# Mutating an antibody Fv against the XerC core-binding domain

The target was the core-binding domain of the tyrosine recombinase XerC from Bifidobacterium longum subsp. infantis.

Target sequence: TQFDGDIDSFVSYLKSNRGLSANTLKAYRADLTACLHLFELRGVTDLNEITLDDLRSWMAVESRDHARSSMARKTVAVRGFFAWAY

Starting Fv: VH: EVQLVESGGGLVQPGGSLRLSCAASGFTFSKSEMHWVRQAPGKGLEWVAYIDPDIGVTSYADSVKGRFTISADTSKNTAYLQMNSLRAEDTAVYYCARNEDTLIGWFFPFLDYWGQGTLVTVSS VL: DIQMTQSPSSLSASVGDRVTITCRASQSIYLNLAWYQQKPGKAPKLLIYSVSTLQSGVPSRFSGSRSGTDFTLTISSLQPEDFATYYCQQSGFLLSWTFGQGTKVEIK

Backbone model:
């Protein structure tokens, strides 16, 4: 997808600067890929277009099909990515 | 105006249970992270737990995991902290606080409004 | 967990003094740093979020800055109402929420 480069950069940042496990980085990459793909399907072409409403909508969609523990990890990954990209 | 009002504190025996409430008004409760922060007498601030009321995501400090449960009732604009298996070291003033529902607050969380606190004393 | 080491633990100062309080994070926290003021018997009050942004209603004599993992709260000219305990807080990034141990600012 068009955001794969940004995801790669963030995961590299985490690997180099935070010492996260390979399993954690793999999970975060998957979470970010799914999240940003959702936004692409809605017509997003630039990360600066993402609003709080977009993020809230993403959380609502994901919460329908996932347990709370999975949502906690996904939220951490996505919040971290956008904070890093800010 | 944003208001947070804690209640439910009191004296409880070790091993006992207590439920704290945080009644919220003046903002969209379901979209704000709600937190509990405690302060033992003469000590500093210690984060306890948070909840996102909209989707039910929670997180807890290691010191309370398995004993405390945070929850929210969006129909009542109220957050709760169920405290079980209480210990002397849980004695503190318990504050509820919110993280503002903004893009910056989502990226870089901070606690912009606090209640006045409710005292929990765990003693024989 | 990310530890926040605050220094000094206490200080004595006179009205009009420039006061500097430092927090050091045990690892990078980027802009995830807020400062709070607490007076005896009162709830904490947010002063600064995202390192350097003043909360509405906070006087301009308060400022915040960052150099790497070192964060500084500065009061340019201490006022009588500024005698309080100050806390830094790192937040949210990777589910770690911690406060510094506090700095008590007392009248000299």
């Amino acid at each position: 997808t068009q955001f794969d480069g940004d995801i790669d950069s963030f995961v590299s940042y985490l690997k180099s600067n935070r010492g996260l496990s390979a399993n954690t980085l793999k999970a975060y990459r998957a979470d970010l890929t799914a999240c940003l793909h959702l936004f692409e399907l809605r017509g997003v072409t630039d990360l600066n277009e993402i609003t709080l409403d977009d993020l809230r909508s993403w959380m609502a969609v994901e919460s329908r099909d996932h347990a709370r523990s999975s949502m906690a990890r996904k939220t951490v990954a996505v919040r971290g990515f956008f904070a890093w990209a800010y | 105006e944003v208001q947070l009002v804690e209640s439910g504190g009191g004296l409880v025996q070790p091993g006992g249970s207590l439920r704290l409430s945080c009644a919220a008004s003046g903002f969209t409760f379901s979209k704000s992270e709600m937190h509990w922060v405690r302060q033992a007498p003469g000590k500093g601030l210690e984060w306890v737990a948070y909840i996102d009321p909209d989707i039910g995501v929670t997180s807890y400090a290691d010191s309370v995991k398995g004993r405390f449960t945070i929850s929210a009732d969006t129909s009542k604009n109220t957050a709760y902290l169920q405290m079980n298996s209480l210990r002397a070291e849980d004695t503190a003033v318990y504050y509820c606080a919110r993280n503002e529902d903004t893009l910056i607050g989502w990226f870089f969380p901070f606690l912009d409004y606090w209640g006045q606190g409710t005292l929990v004393t765990v003693s024989s | 967990d990310i530890q926040m080491t605050q220094s000094p633990s206490s200080l004595s100062a006179s009205v009009g003094d420039r006061v500097t309080i430092t927090c050091r994070a045990s690892q990078s926290i980027y802009l995830n740093l807020a400062w709070y003021q607490q007076k005896p018997g009162k709830a904490p009050k947010l002063l600064i979020y995202s390192v350097s942004t003043l909360q509405s209603g906070v006087p301009s004599r308060f400022s915040g800055s960052r150099s790497g993992t070192d964060f500084t709260l500065t009061i340019s000219s201490l006022q009588p109402e500024d005698f309080a305990t100050y806390y830094c807080q790192q937040s949210g990034f990777l589910l770690s929420w911690t406060f510094g141990q506090g700095t008590k600012v007392e009248i000299k």

All structures here were modelled, and every effect on binding is a prediction rather than a measurement.

Round 1. The first mutations were H:I55V/L:F93W (H: and L: mark the heavy and light chains, target residues have no prefix, and each chain is numbered sequentially). In the starting design, the initial reference, H:I55 touched M59 and L:F93 lay against R18. Swapping in the pair left a predicted binder about as good as before, so neither was kept. H:V55 met M59 and S63, while L:W93 spread across L14, R18, V76, R79 and G80. Both sites apparently tolerated a similar side chain, but broader contact brought no clear benefit.

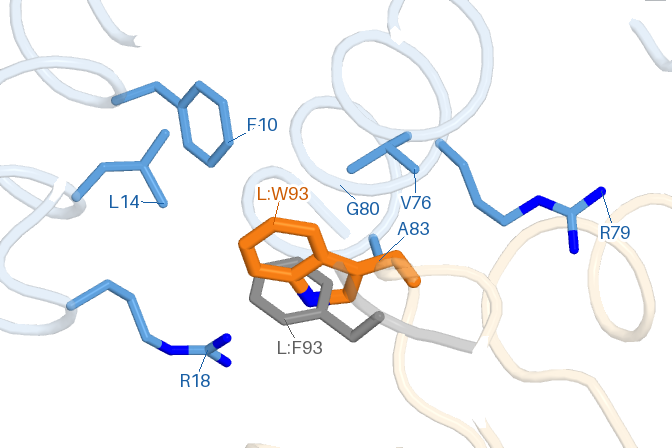
L:F93W, with the old side chain in gray, the new one in orange, and target residues including L14, R18, V76 and R79 in blue. Here and below, any dashes link polar atoms that lie close in one sampled model; the description keeps to bonds found in a majority of the models.

Round 2. L:S28K/L:L94M replaced a serine that had a backbone hydrogen bond with R18 and a leucine resting on V76. With these mutations, computed affinity roughly stayed put, as did the reference. L:K28 lost the bond and only grazed Y13, while L:M94 still covered V76. Methionine probably stood in adequately for leucine, and the bond seemed dispensable.

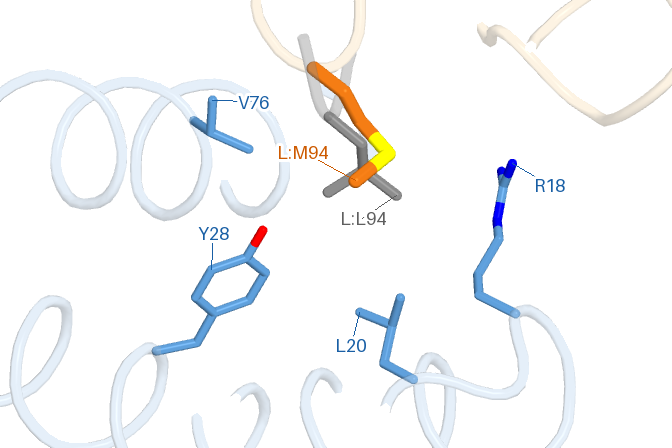
L:L94M beside target residues R18, L20, Y28 and V76.

Round 3. H:K31R/L:L95K changed a lysine with a backbone hydrogen bond to R56 and a leucine touching V76. Predicted binding went down, and the pair was dropped. The Fv adopted a different pose, with H:R31 near R68 and L:K95 against R79. Each mutation thus put a positive charge beside another, so repulsion was a plausible cause, although neither was tested alone.

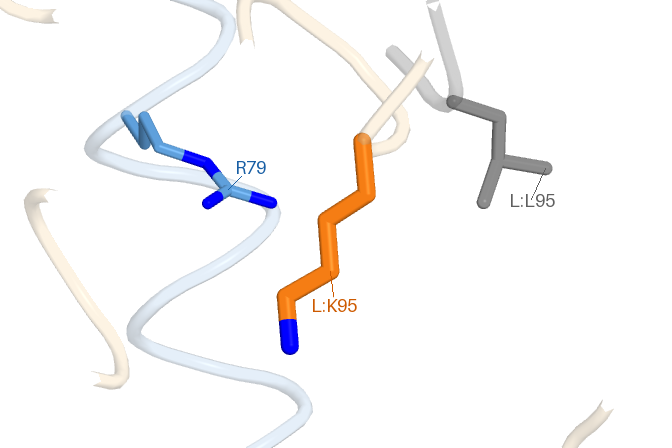
L:L95K near target residue R79, with the old binder superimposed on the new pose.

Round 4. H:T102V/L:F93Q altered a threonine that brushed L52 and the phenylalanine on R18. So edited, the Fv was predicted to bind far less strongly, and the reference stood. The variant could not be placed reliably on the target, leaving no new contacts to read. Since the threonine made so little contact, trading the aromatic ring for a polar amide was the likelier cause, though that remained a guess.

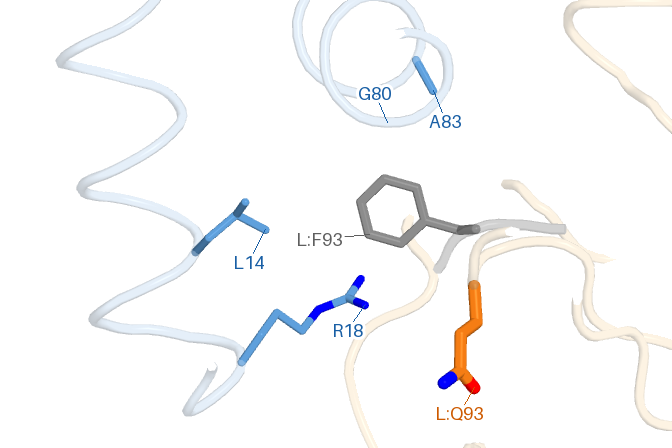
L:F93Q overlaid on the earlier design's pose, with target residues L14, R18, G80 and A83.

Round 5. H:D101E/L:L94F lengthened an aspartate that formed a salt bridge with R56 and enlarged the leucine on V76. For this variant, predicted affinity rose, and it became the reference. H:E101 gave up the bridge and merely skimmed L52. L:F94 reached L20 as well as V76, and neighboring L:L95 picked up A72. Fuller coverage of this nonpolar patch may have helped, but the gain could not be assigned to either mutation.

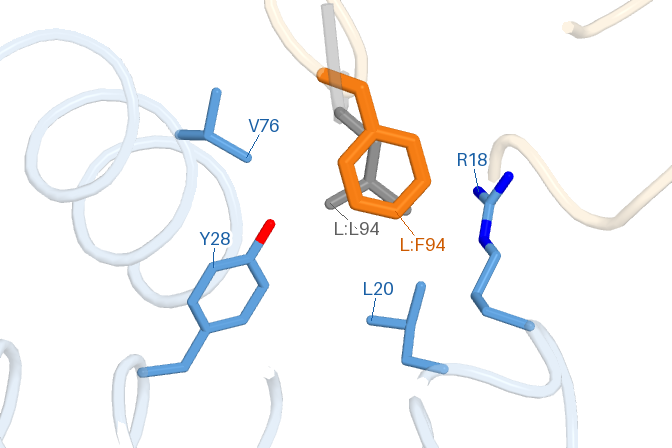
L:L94F among target residues R18, L20, Y28 and V76.

Round 6. H:F107I/H:P109R changed two residues in CDR-H3, the third binding loop of the heavy chain. The phenylalanine had contacted F82, A83 and Y86, and the proline R79. Swapping them in gave a stronger predicted binder, and both were carried forward. H:I107 held F82 and A83 but released Y86, while H:R109 lay against R79 despite their shared charge. Arginines can stack on one another, and nearby H:E33 might have offset the repulsion, but the contacts did not clearly explain the gain.

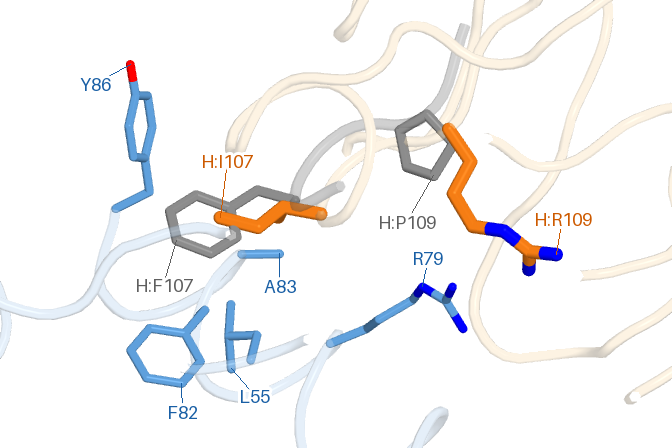
H:F107I/H:P109R with target residues L55, R79, F82, A83 and Y86.

Round 7. H:G56W/H:F108S replaced a glycine at the edge of R68 and a phenylalanine seated on A83 and Y86. Modelled affinity decreased, so the reference was unchanged. H:W56 leaned on R68, but H:S108 had no lasting contact, and the salt bridge from H:D52 to R56 disappeared. Serine was probably too small and polar to cover the patch, and tryptophan may have disturbed its own loop.

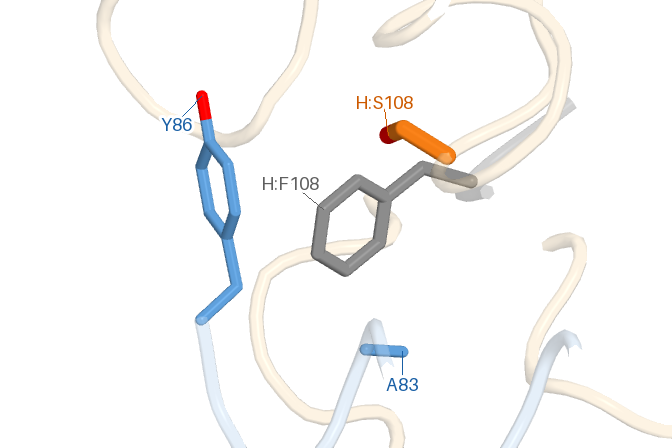
H:F108S next to target residues A83 and Y86.

Round 8. H:G56N/L:F93D changed the same glycine near R68, along with the ring that in this reference touched L14, R18, V76 and G80. Making these mutations sent predicted binding down, and they were discarded. Neither new residue engaged the target consistently, and L:L95 lost A72. Aspartate found no salt bridge with R18, suggesting that this site favored a broad nonpolar face over an opposite charge.

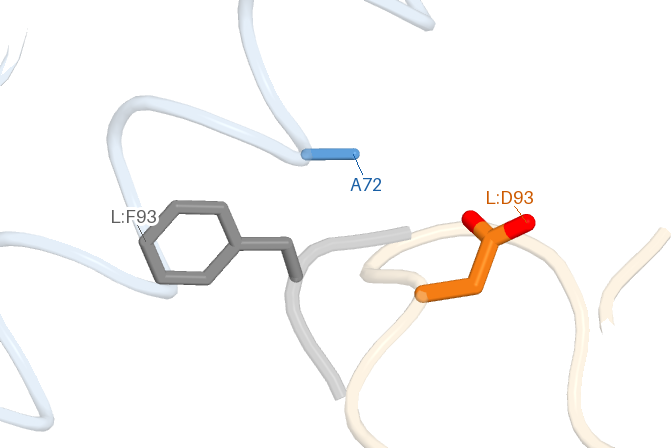
L:F93D and target residue A72, with the old binder superimposed on the new pose.

Round 9. H:D52N/H:I55A neutralized the aspartate paired with R56 and shortened the isoleucine lying on M59 and S63. The edited Fv was expected to bind far less strongly and was set aside. H:N52 only brushed M59, and H:A55 made no steady contact. Losing a salt bridge and hydrophobic packing together probably outweighed the backbone hydrogen bond that H:K31 regained with R56.

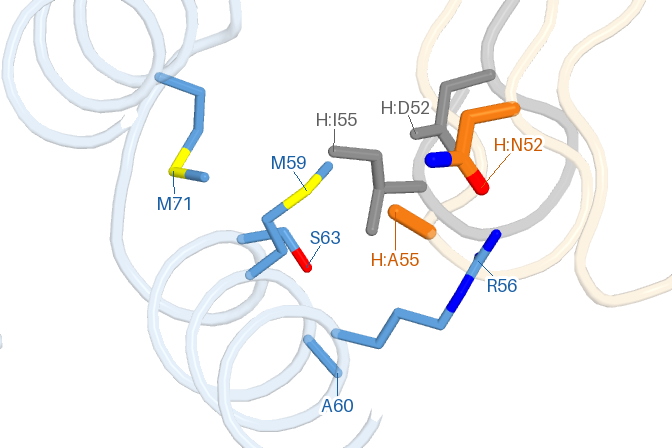
H:D52N/H:I55A with target residues including R56, M59 and S63.

Round 10. H:D52N/H:I55L revisited those contacts with R56, M59 and S63, this time using leucine. Relative to the reference, predicted affinity fell, and nothing was kept. H:N52 again lacked the bridge and just grazed R79, but H:L55 packed against M59 and M71. The drop was milder than in round 9, and the two variants differed only at H:55, suggesting that a side chain long enough to reach M59 was useful.

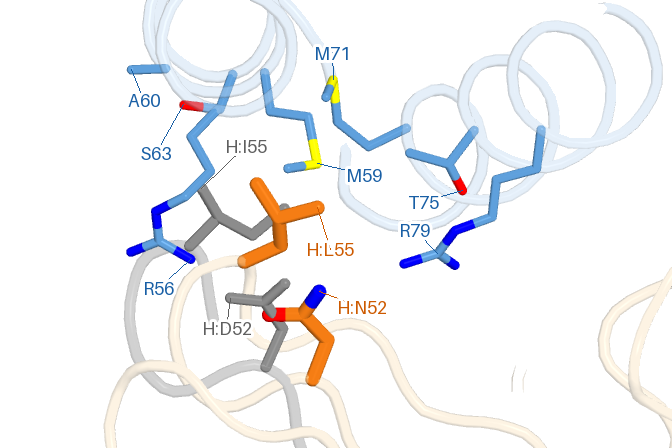
H:D52N/H:I55L with target residues including R56, M59, M71 and R79.

Round 11. H:I55M/H:R109Y exchanged the isoleucine on M59 and S63 and the arginine alongside R79. The swap left a much weaker predicted binder, so the reference held. H:M55 kept both contacts and added M71, while H:Y109 touched R79 with no charge conflict. These contacts did not account for the loss. Together with round 6, the result hinted that arginine suited H:109, though the flexible methionine could also have been costly.

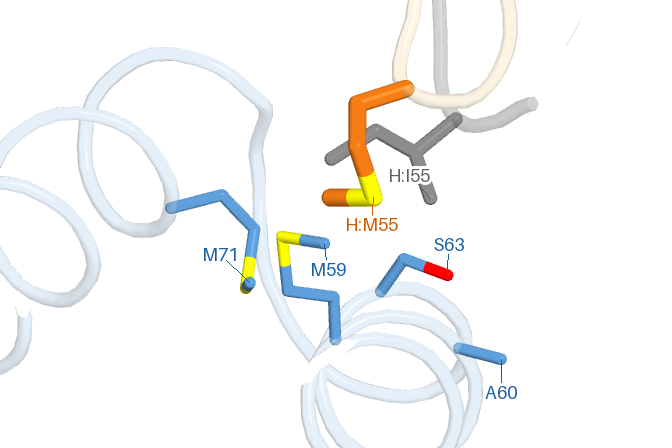
H:I55M beside target residues M59, A60, S63 and M71.

Round 12. H:I104F/H:F108M changed two residues that both rested on Y86, with H:F108 also covering A83. Computed affinity decreased sharply, and the pair was rejected. No dependable model of the complex emerged. Because both replacements were still hydrophobic, side-chain shape may have mattered around Y86, either for direct fit or for the conformation of the loop.

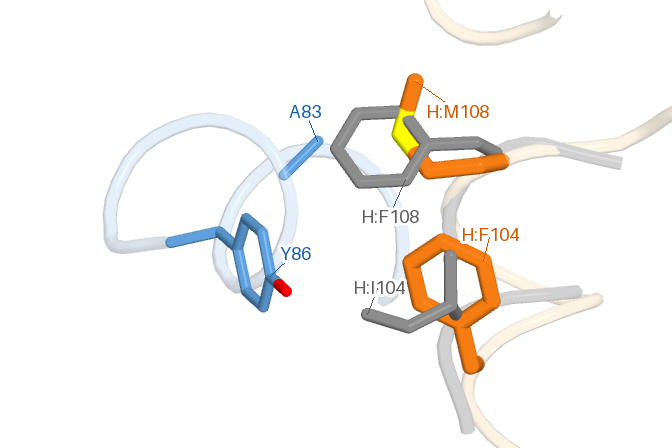
H:I104F/H:F108M overlaid on the earlier design's pose, with target residues A83 and Y86.

Round 13. H:G56A/H:L103M altered the glycine bordering R68 and a leucine in contact with L52. Modelled binding went down, leaving the reference in place. H:A56 formed a backbone hydrogen bond with R68, and H:M103 shifted from L52 to L55 and F82. The contacts offered no clear cause. All three replacements of H:G56 had accompanied losses, so the loop may have needed glycine's backbone freedom, although each came with a second mutation.

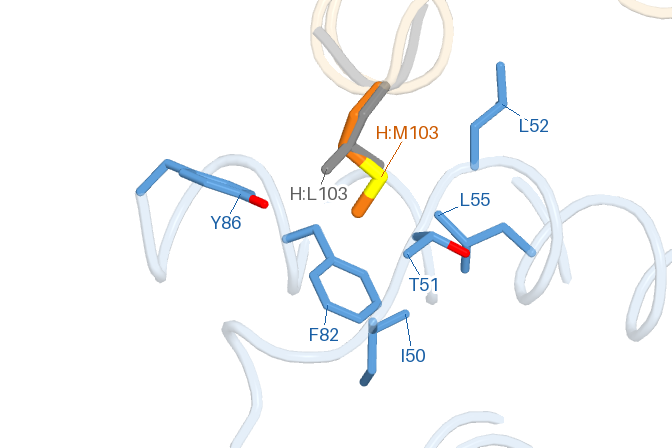
H:L103M among target residues including L52, L55 and F82.

Round 14. L:S28G/L:L95F replaced the serine with the backbone hydrogen bond to R18 and a leucine that now sat on A72. This Fv was predicted to bind about as strongly as the reference and was not adopted. L:G28 preserved the bond, which evidently needed no serine side chain. L:F95 found no stable partner, suggesting that the A72 contact contributed little.

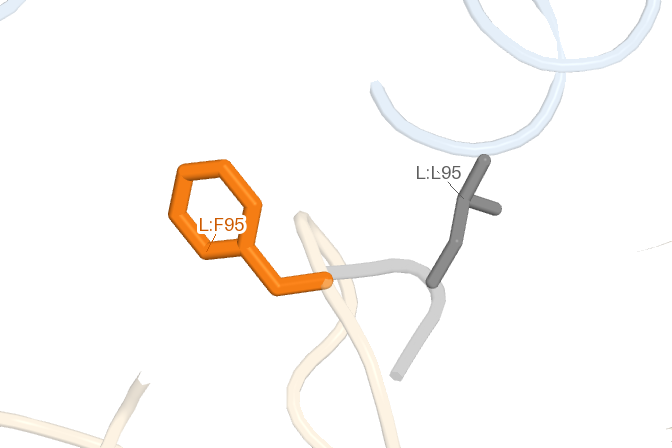
L:L95F, with the old binder superimposed on the new pose and no target residue near enough to draw.

Round 15. H:K31R/L:Y30L changed a lysine, by now in a salt bridge with D53, and a tyrosine against A83 and W84. For this variant, predicted affinity rose, making it the new reference. H:R31 kept the bridge and lay along R56 despite the like charge. L:L30 retained A83 and W84 and added Y13, while L:F94 gained R18. Leucine may have fitted better among the target's rings. H:K31R had also appeared in round 3's loss, so either L:L95K caused that result or the arginine's effect depended on its surroundings.

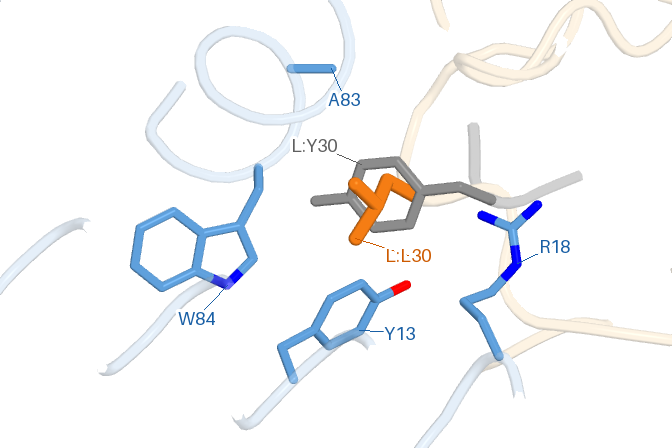
L:Y30L with target residues Y13, R18, A83 and W84.

Round 16. H:D52N/L:F94S replaced an aspartate that now only skimmed R56 and M59, and the phenylalanine on R18 and L20. Swapping in the pair left a roughly equal predicted binder, and the reference was retained. H:N52 grazed M59 and L:S94 grazed V76. Unlike in rounds 9 and 10, H:D52 had no salt bridge to lose, since H:D54 paired with R56 in this reference, which probably explained the tolerance. The ring at L:94 also appeared less important than round 5 had suggested.

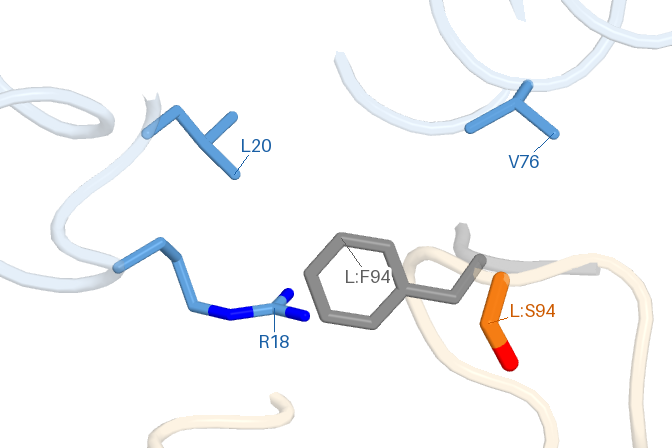
L:F94S beside target residues R18, L20 and V76.

The best design overall was the one from round 15, carrying H:K31R/H:D101E/H:F107I/H:P109R/L:Y30L/L:L94F. It was predicted to bind far better than the starting Fv, and its interface was modelled with confidence.

Final Fv: VH: EVQLVESGGGLVQPGGSLRLSCAASGFTFSRSEMHWVRQAPGKGLEWVAYIDPDIGVTSYADSVKGRFTISADTSKNTAYLQMNSLRAEDTAVYYCARNEETLIGWIFRFLDYWGQGTLVTVSS VL: DIQMTQSPSSLSASVGDRVTITCRASQSILLNLAWYQQKPGKAPKLLIYSVSTLQSGVPSRFSGSRSGTDFTLTISSLQPEDFATYYCQQSGFFLSWTFGQGTKVEIK

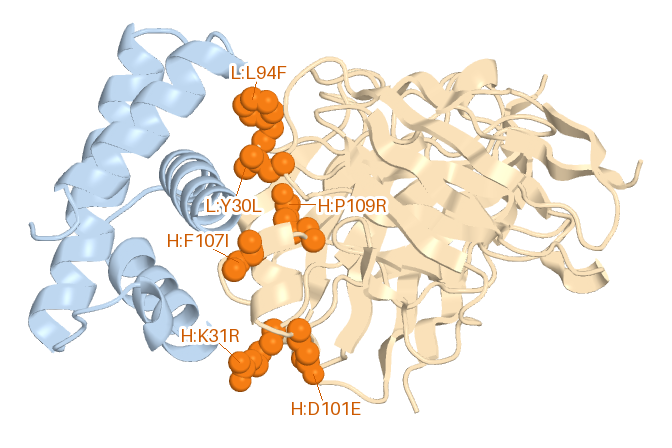
The whole final complex, with the target in pale blue, the binder in pale orange, and side chains that differ from the start as orange spheres.

Against this target, the predictions favored a hydrophobic CDR-H3 at the center of the interface. H:W106, which was never mutated, spanned L52, L55, M59, V78 and R79. Around it, H:L103 met L52, H:I107 covered F82 and A83, and H:I104 and H:F108 shared Y86. On the flanks, the models preferred a branched aliphatic residue at H:55 against M59 and an aromatic ring at L:93 against R18. Leucine at L:30, beside Y13 and W84, arrived with a gain, while L:28 and L:94 were more forgiving.

The favored design also met the target's charges with salt bridges: H:E33 with R79, an acid in CDR-H2 with R56, and H:R31 with D53. Like charges were not always penalized, as H:R109 beside R79 showed. Because mutations came in pairs, advice on single positions remained tentative, but the predictions argued against polar residues at L:93, lysine at L:95, alanine at H:55, replacing H:G56 or H:R109, reshaping the H:I104 and H:F108 pair, and neutralizing an acid while it was paired with R56.